# Shaping a minibinder for a Phytophthora Cx9C protein

A tryptophan sits in one of the target's helices, with valines, a tyrosine and several charged side chains sharing the surface around it. The target is the IMS import disulfide relay-system CHCH-CHCH-like Cx9C domain-containing protein of Phytophthora, possibly just one domain of it. The binder has 66 residues in three helices.

Target sequence: MDDLPSCFTTVRFIQAIWDGDAKEEDVLALETNRHLSGMYRNLRSCDSRFNAMRERGDAEDAGVDPATLPVASQLYAEFITCAGGALCEKATTAWTTCVESVQTQNKSIRDCDHVKKLMERCMSSKTEDLLKGLQPQIYRPSAAP

Starting binder: SIKKALKRLLKFLEKVLKELEKAKKKVEENPDDDDFSDEDKFLYLFSNINSLKQIIPFLKIILINS

Modelled complex:
């Protein structure tokens, strides 16, 4: 299995393979929880950007010269912007607007610190919700045996 | 195999995180300065990546226990 889905779906599939099954009820739980199923559906629009990161890693591991590959941080930036729009639309819009102002209007990068924190907090919350609420056996706090 | 694909993805993500943290540290260590390279500015602006920080340790735990 060399083709991985999005990073959140990848975690779910790893747990299913580890447990020896890919349970249909896990998919149905995503589809029946309207809040979480919407987030998963929106994240699937980012699969091409996720796969670009995976393909970059695969090529580098296979010995392809990194100088001939897309810039890794740029591929990440495209993915996290897409994922942010999927999970945290308002905070991501505020952040991307500020990024564009820095790039085009010579504003200080520090002017974006507030919106960076807002996006970070929202993304952390939504990512945690996806990992804990849909797949409790995948998400284990480090202190839990 | 899925394990090999996950190891390659984890390696990619750790490299990106290191670059972002390096740029973040540069900006934070120079609080009175705004004269950074275009690359450092870009990396700093995208250093709001805590969702990767949550996933990377989780992937490592899965790989160790496999």
């Amino acid at each position: 299995m060399d083709d991985l889905p999005s990073c959140f779906t990848t975690v779910r599939f790893i747990q299913a393979i580890w447990d020896g099954d890919a349970k249909e009820e896990d998919v149905l739980a995503l589809e029946t929880n309207r809040h979480l199923s919407g987030m998963y559906r929106n994240l699937r629009s980012c699969d091409s950007r996720f796969n670009a990161m995976r393909e970059r890693g695969d090529a580098e591991d296979a010995g392809v010269d990194p100088a001939t590959l897309p810039v890794a941080s740029q591929l990440y930036a495209e993915f996290i912007t897409c994922a942010g729009g999927a999970l945290c639309e308002k905070a991501t819009t505020a952040w991307t607007t500020c990024v564009e102002s820095v790039q085009t209007q010579n504003k200080s990068i520090r002017d974006c610190d507030h919106v960076k924190k807002l996006m970070e907090r929202c993304m952390s919350s939504k990512t945690e919700d996806l990992l804990k609420g849909l797949q409790p056996q995948i998400y284990r706090p480090s202190a839990a045996p | 195999s899925i394990k090999k694909a996950l190891k390659r993805l984890l390696k990619f993500l750790e490299k990106v995180l290191k670059e972002l943290e390096k740029a973040k540290k540069k900006v934070e260590e120079n609080p009175d300065d705004d004269d950074f390279s275009d690359e450092d500015k870009f990396l700093y602006l995208f250093s709001n990546i805590n969702s990767l920080k949550q996933i990377i340790p989780f992937l490592k735990i899965i790989l160790i226990n496999s």

Every structure and binding effect here is computed, and none is measured. Each mutant is built on the baseline, the best design so far, and judged against it.

## Y to D at position 44, L to R at 45, I to F at 49

We need a binder at least as good as the baseline, so does this mutant clear the bar? No, it is predicted to fall far short.

In the baseline, the binder's Y44 hydrogen-bonds to target D113, L45 nestles against target V99, V102, I109 and C112, and I49 touches target Y76. The mutant has no reliable docked structure. Charges probably suit these largely greasy surroundings poorly, though no single substitution can be blamed.

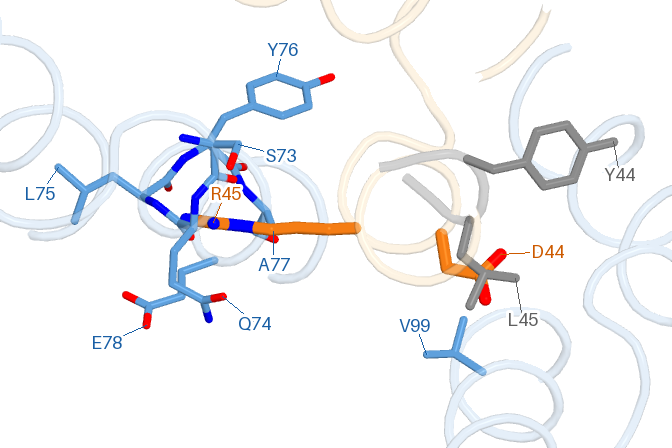
L to R at 45 and Y to D at 44, overlaid on the baseline pose near target Y76, A77 and V99, with old side chains gray, new ones orange and target residues blue. Only one of the repeated predictions is pictured each time, with dashes for its possible hydrogen bonds; the discussion ignores those that don't recur across predictions.

## A to G at position 5, F to L at 12, F to M at 42, N to H at 50

Should this mutant get priority when we choose binders to make? No, predicted binding falls.

On the binder's first helix, F12 spans target M53, R56, G57 and A72, whereas leucine reaches only M53. G5 loses target L4, M42 loses target S73, Q74 and A77, and H50 merely grazes target E120. New hydrogen bonds elsewhere apparently cannot repay the lost packing.

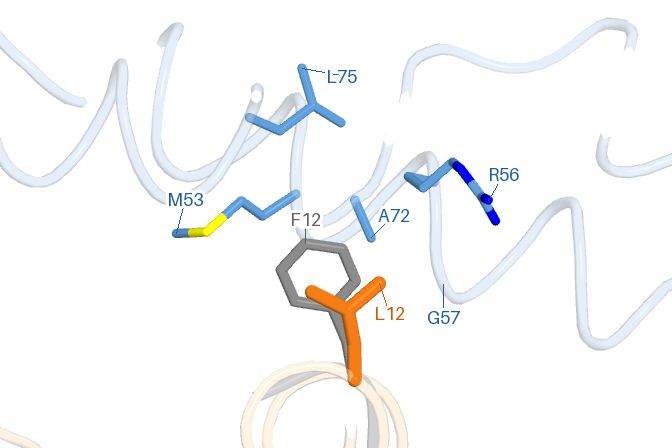
F to L at 12, beside target M53, R56, G57 and A72.

## N to E at position 48, I to F at 49, N to P at 50, I to G at 55

Do we keep these substitutions or toss them? Toss them, since modelled binding worsens.

The binder's loop residue 48 gives up target W95 and E120, and the pose moves. F49 leaves target Y76 for W95, K116, M119 and E120, P50 stays on E120, and G55 loses an already faint contact. The binder's L45 also loses its backbone hydrogen bond to target W95, so the new packing may come at the cost of the original fit.

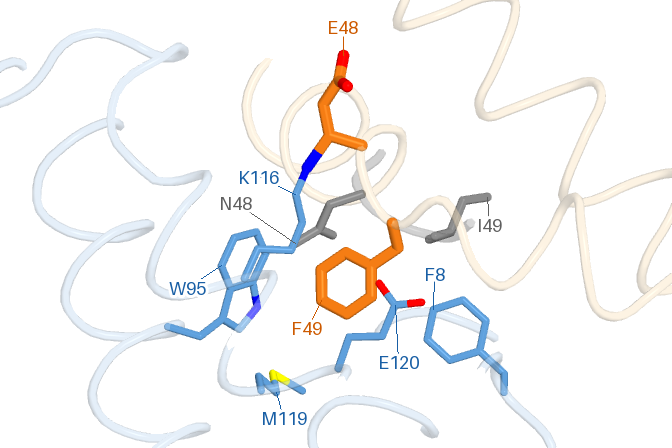
I to F at 49 and N to E at 48, with the old binder overlaid on the new pose near target W95, K116, M119 and E120.

## L to F at position 9

Is the binder any worse with this substitution? No, it is predicted to bind better.

In the first helix, leucine touches only target F50, while phenylalanine also reaches M53 and R54. The longer hydrophobic side chain seems to fill this patch more fully. The binder's K11 also gains a salt bridge to target D61. This mutant becomes the baseline.

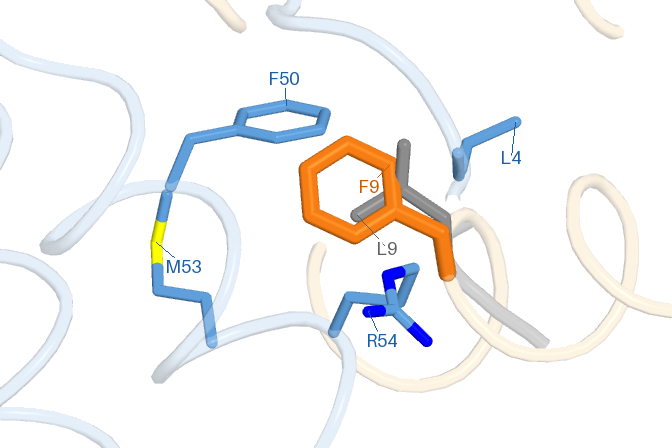
L to F at 9, beside target F50, M53 and R54.

## F to M at position 42

Should we worry about what this substitution does to binding? Yes, binding is predicted to worsen.

F42, in the binder's second helix, lies against target S73, Q74 and A77. Methionine makes no lasting contact, just as in the earlier mutant that carried it. A flat, rigid ring probably covers this surface better than a flexible chain does. The baseline keeps F42.

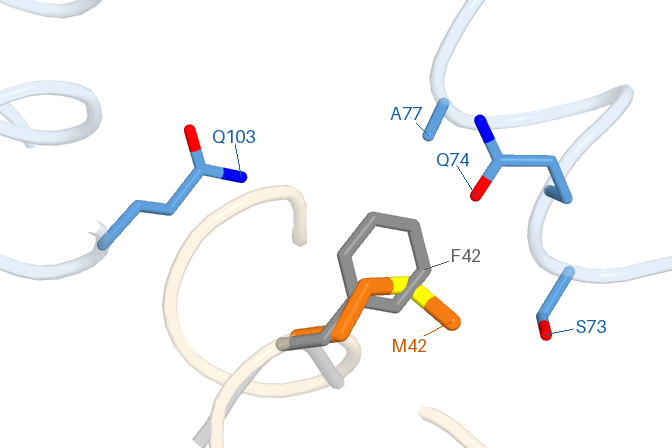
F to M at 42, beside target S73, Q74 and A77.

## F to E at position 46

Imagine a binder that differs from the baseline only here: how does its affinity compare? Its predicted affinity is far lower.

F46 ends the binder's second helix and rests on target A77 and W95. With glutamate, no dependable pose emerges. The likely reason is that a carboxylate must shed water to sit against this nonpolar surface, and cannot replace the ring's packing.

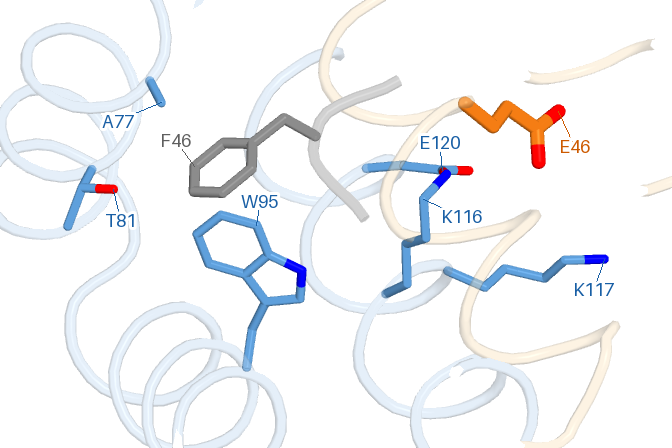
F to E at 46, overlaid on the baseline pose near target A77, T81 and W95.

## L to R at position 17

Does this mutant at least equal the baseline? Yes, it roughly matches it in the prediction.

The first helix's L17 touches target Y76, and arginine lets that contact go. Other binder residues also cover Y76, which may make this one dispensable. With no gain, the baseline stays.

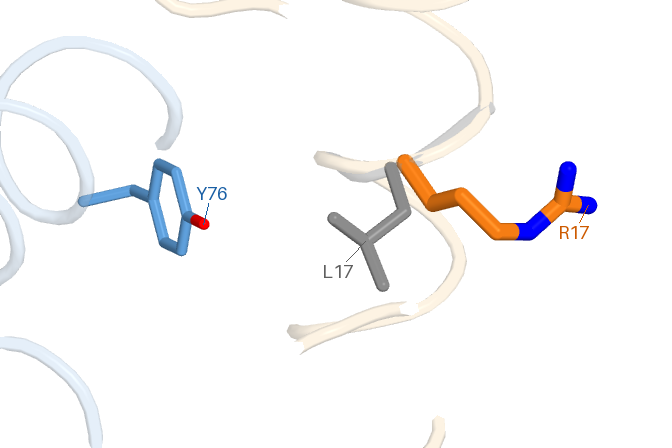
L to R at 17, beside target Y76.

## N to T at position 48, S to Y at 51, Q to K at 54

Does this mutant deserve priority among the binders we might make? Yes, predicted binding rises.

S51, in the binder's third helix, hardly reaches the target. Tyrosine there lies across target I80, E120, M123, S124 and T127 and hydrogen-bonds to T127. T48 keeps target E120, adds W95 and hydrogen-bonds to Y76, while K54 loses glutamine's bond to the backbone of target S124.

Filling the space at 51 is a tempting explanation, but the pose shifts and the substitutions arrive together. All three enter the baseline.

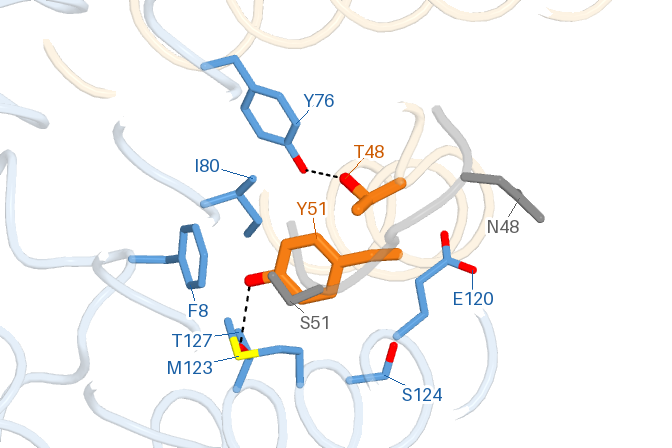
S to Y at 51 and N to T at 48, with the old binder overlaid on the new pose near target Y76, I80, E120, M123 and T127.

## L to S at position 20, V to F at 27, D to Y at 33, L to K at 43

As far as binding goes, is this set one to keep or toss? Toss it, as computed binding is much worse.

The binder's L20 rests on target Y76, and V27 touches target I109 while its backbone bonds to R110. D33 and L43 only brush the target. In the mutant the pose shifts and none of the four holds a contact, suggesting that the first helix has lost its seating.

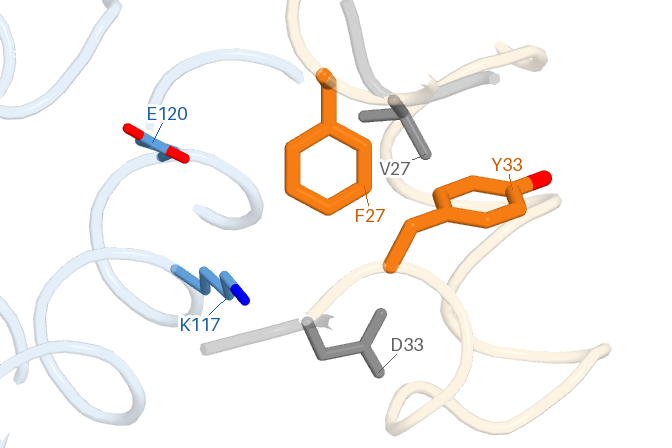
V to F at 27 and D to Y at 33, with the old binder overlaid on the new pose and target K117 and E120 drawn.

## L to W at position 20, F to A at 36, Y to F at 51

Does this mutant bind worse than the baseline? Yes, far worse by prediction.

No trustworthy complex forms. Tryptophan adds bulk where the binder's L20 meets target Y76, alanine removes the loop ring that touches target I109, and F51 lacks a hydroxyl for target T127. Any of these might contribute.

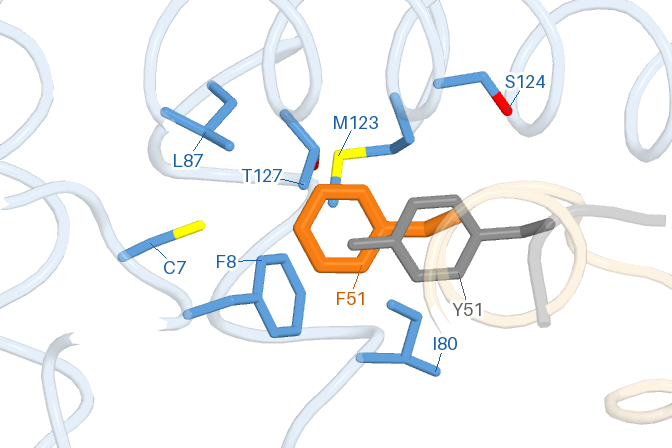
Y to F at 51, overlaid on the baseline pose near target I80, M123, S124 and T127.

## L to F at position 20, D to E at 33, S to G at 47, F to I at 58

Is there cause for concern about binding with these four? No, they are expected to enhance it.

The binder's F20 keeps target Y76 and adds S73. In the loops, E33 gains a backbone hydrogen bond to target R110, and G47 keeps the backbone bond to target K116 while losing serine's side-chain bond. I58 retains target L131 but not K132. The gains at 20 and 33 may outweigh the losses, though neither is tested alone. All four join the baseline.

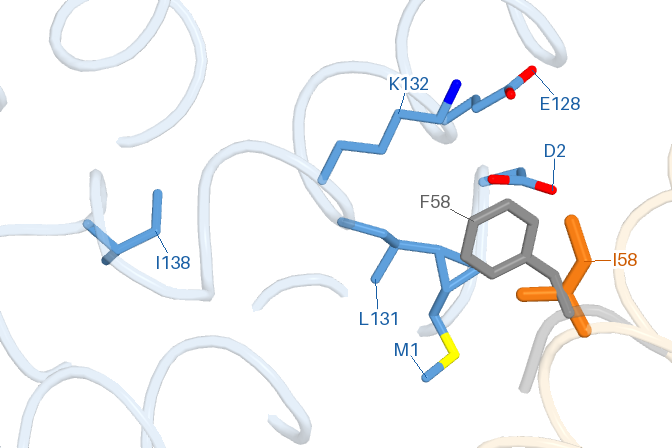
F to I at 58, beside target L131 and K132.

## K to E at position 41

If this is the only difference from the baseline, what happens to affinity? The modelled affinity is far lower.

K41, in the binder's second helix, leans on target I109, and the glutamate mutant has no credible pose. That contact hardly explains so large a loss. Lysine's long hydrocarbon stem may matter, or its charge may.

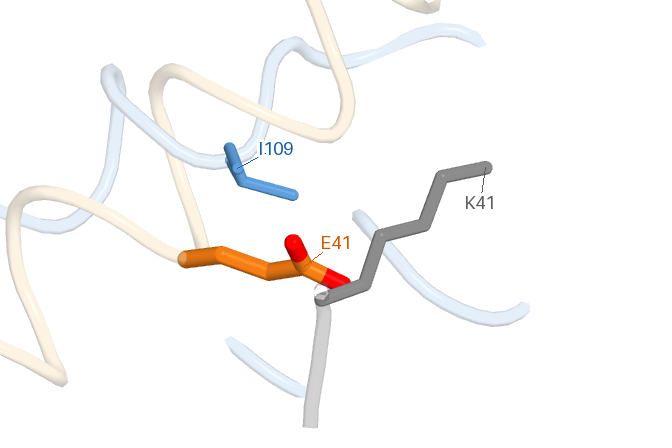
K to E at 41, overlaid on the baseline pose beside target I109.

## F to M at position 9

Can this mutant meet the standard the baseline sets? Yes, its predicted binding is about equal.

Like the binder's F9, methionine touches target F50 and M53, and it also reaches R54. Since the original leucine misses M53, reach seems to count for more here than aromaticity. The baseline retains F9.

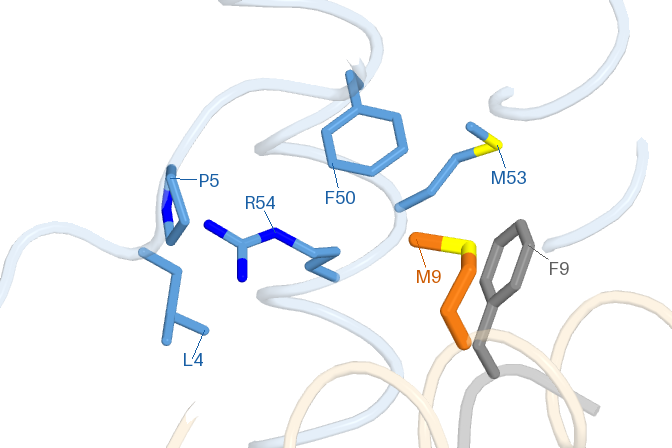
F to M at 9, beside target F50, M53 and R54.

## E to G at position 33, F to K at 36, G to K at 47, T to A at 48

Should we move this mutant up the queue for making? No, predicted binding falls steeply.

All four positions lie in binder loops, which in the baseline hold target R110, I109, K116, Y76, W95 and E120. The mutant cannot be placed with confidence. New lysines near target R110 and K116 may be repelled, and A48 cannot supply threonine's hydroxyl, but the effects are inseparable.

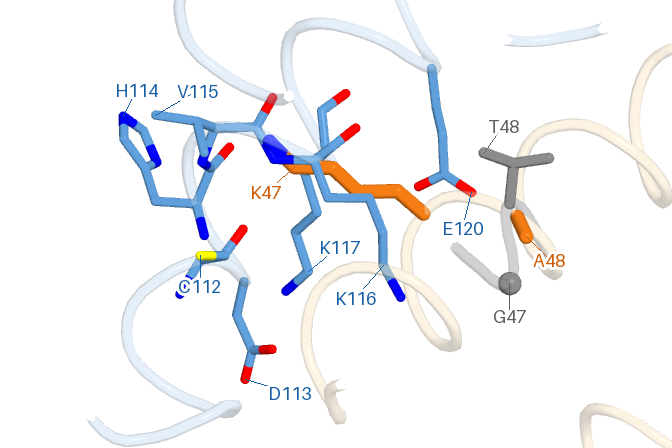
T to A at 48 and G to K at 47, overlaid on the baseline pose near target D113, K116, K117 and E120.

## R to L at position 8, K to V at 54, I to F at 55

Keep or toss? Either, because predicted binding is essentially unaffected.

The binder's R8 forms salt bridges with target D58 and D61, which leucine can only lean against. In the third helix, V54 adds target E128 to its contact with S124, and F55 adds L131 to T127. The salt bridges may be worth little, or the new packing may offset their loss. The baseline is unchanged.

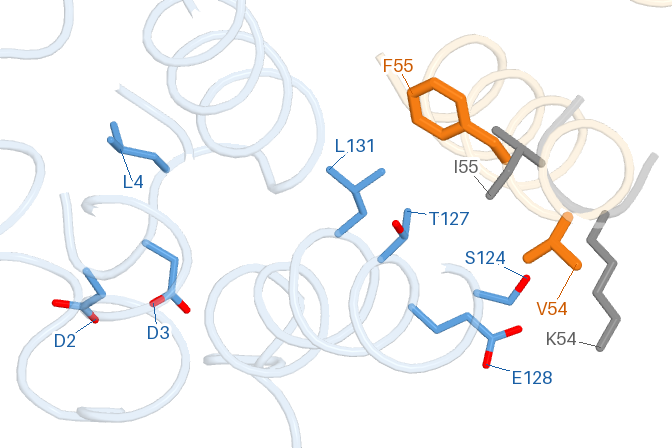
I to F at 55 and K to V at 54, near target S124, T127, E128 and L131.

## K to E at position 15, L to N at 52, K to F at 54

Do these substitutions make a poorer binder? Yes, the predicted binding is much poorer.

The binder's K15 pairs with target E60, whereas E15 sets like charges side by side. N52 abandons target Y76, and F54 moves from target S124 to I80, G84, M119 and M123. The pose shifts and the binder's Y44 loses target D113. Repulsion and lost packing plausibly share the blame.

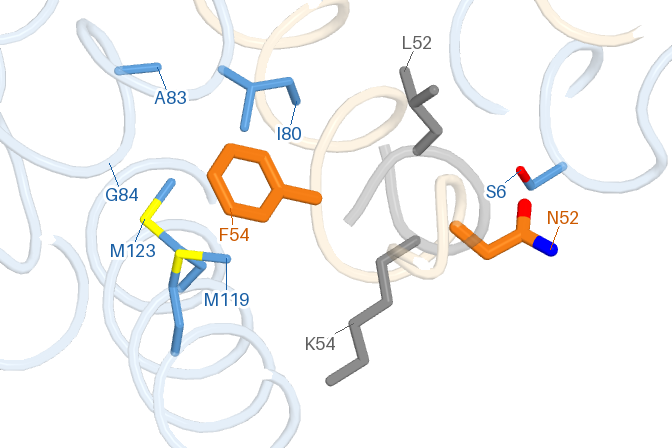
K to F at 54 and L to N at 52, with the old binder overlaid on the new pose near target S6, I80, M119 and M123.

## L to M at position 59

Need we worry about binding after this substitution? No, the prediction leaves it about the same.

L59, in the binder's third helix, has no lasting target contact, while methionine reaches target L131. This peripheral touch seems to add little, and the baseline keeps leucine.

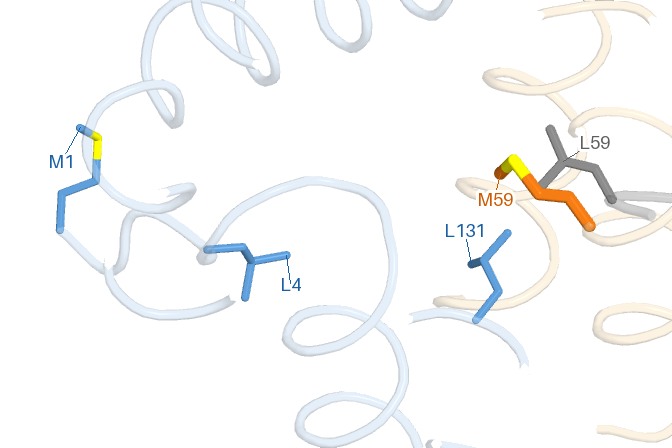
L to M at 59, beside target L131.

## L to F at position 45, F to S at 46, Y to A at 51

Picture the baseline with only these changes: where does its affinity stand? Far lower, according to the prediction.

No convincing pose remains. S46 removes the binder's ring from target A77, W95 and V99, and A51 removes the one covering target I80 and M123. F45 may also crowd the space by target V99 and I109. The loss agrees with the earlier sensitivity of position 46, without isolating it.

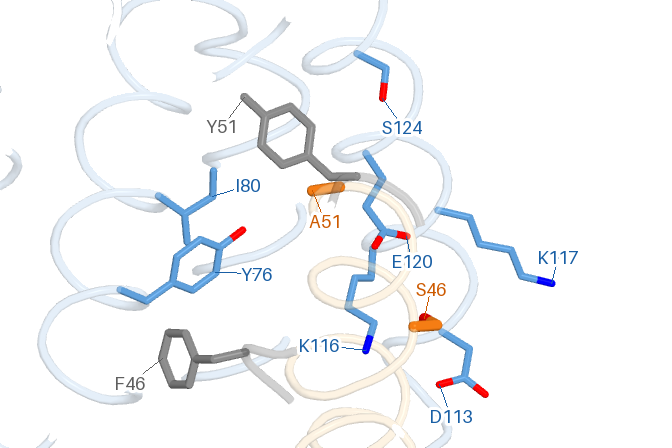
Y to A at 51 and F to S at 46, overlaid on the baseline pose near target Y76, I80, E120 and S124.

## L to I at position 45

Is this mutant at least as good as the baseline? Yes, the two are predicted to bind about equally.

In the binder's second helix, isoleucine keeps target V99 and I109 but loses V102, C112 and the backbone hydrogen bond to W95. An aliphatic side chain of leucine's size apparently suffices, perhaps helped by new hydrogen bonds from the binder's E33 to target S108 and I109. The baseline keeps L45.

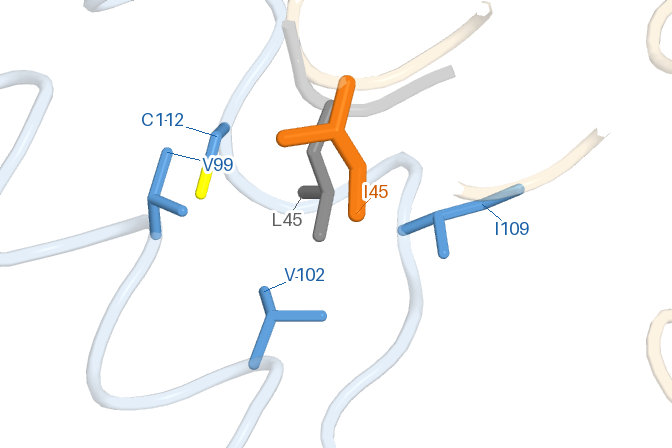
L to I at 45, among target V99, V102, I109 and C112.

## What this target wants from a binder

The best design carries F9, F20, E33, G47, T48, Y51, K54 and I58 in place of the starting residues. It is predicted to bind far better than the start, with a confidently modelled interface.

Final binder: SIKKALKRFLKFLEKVLKEFEKAKKKVEENPDEDDFSDEDKFLYLFGTINYLKKIIPILKIILINS

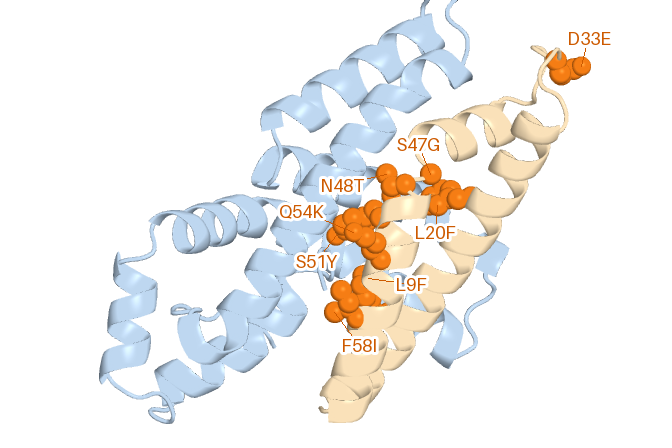
The final complex, with the target pale blue, the binder pale orange and side chains that differ from the start as orange spheres.

The predictions favor a hydrophobic second helix, with F42 on target S73, Q74 and A77, F46 against target W95, and leucine or isoleucine at 45 by target V99 and I109. They also favor lysine over glutamate at binder position 41. In the first helix, they prefer phenylalanine or methionine at 9, reaching target F50 and M53.

Evidence from grouped substitutions is less certain. It supports the binder's F12 on target M53, F20 and T48 at target Y76, and Y51 across target I80, M123 and T127, with the loops keeping their backbone bonds to target R110 and K116. Binder positions 17 and 59 tolerate the changes tried, as do 8, 54 and 55 in one combination.

The predictions argue most directly against glutamate at binder positions 41 and 46 and methionine at 42. More tentatively, they discourage charges at 44 and 45, an acid facing target E60, and shrinking the rings at 12, 36 and 51.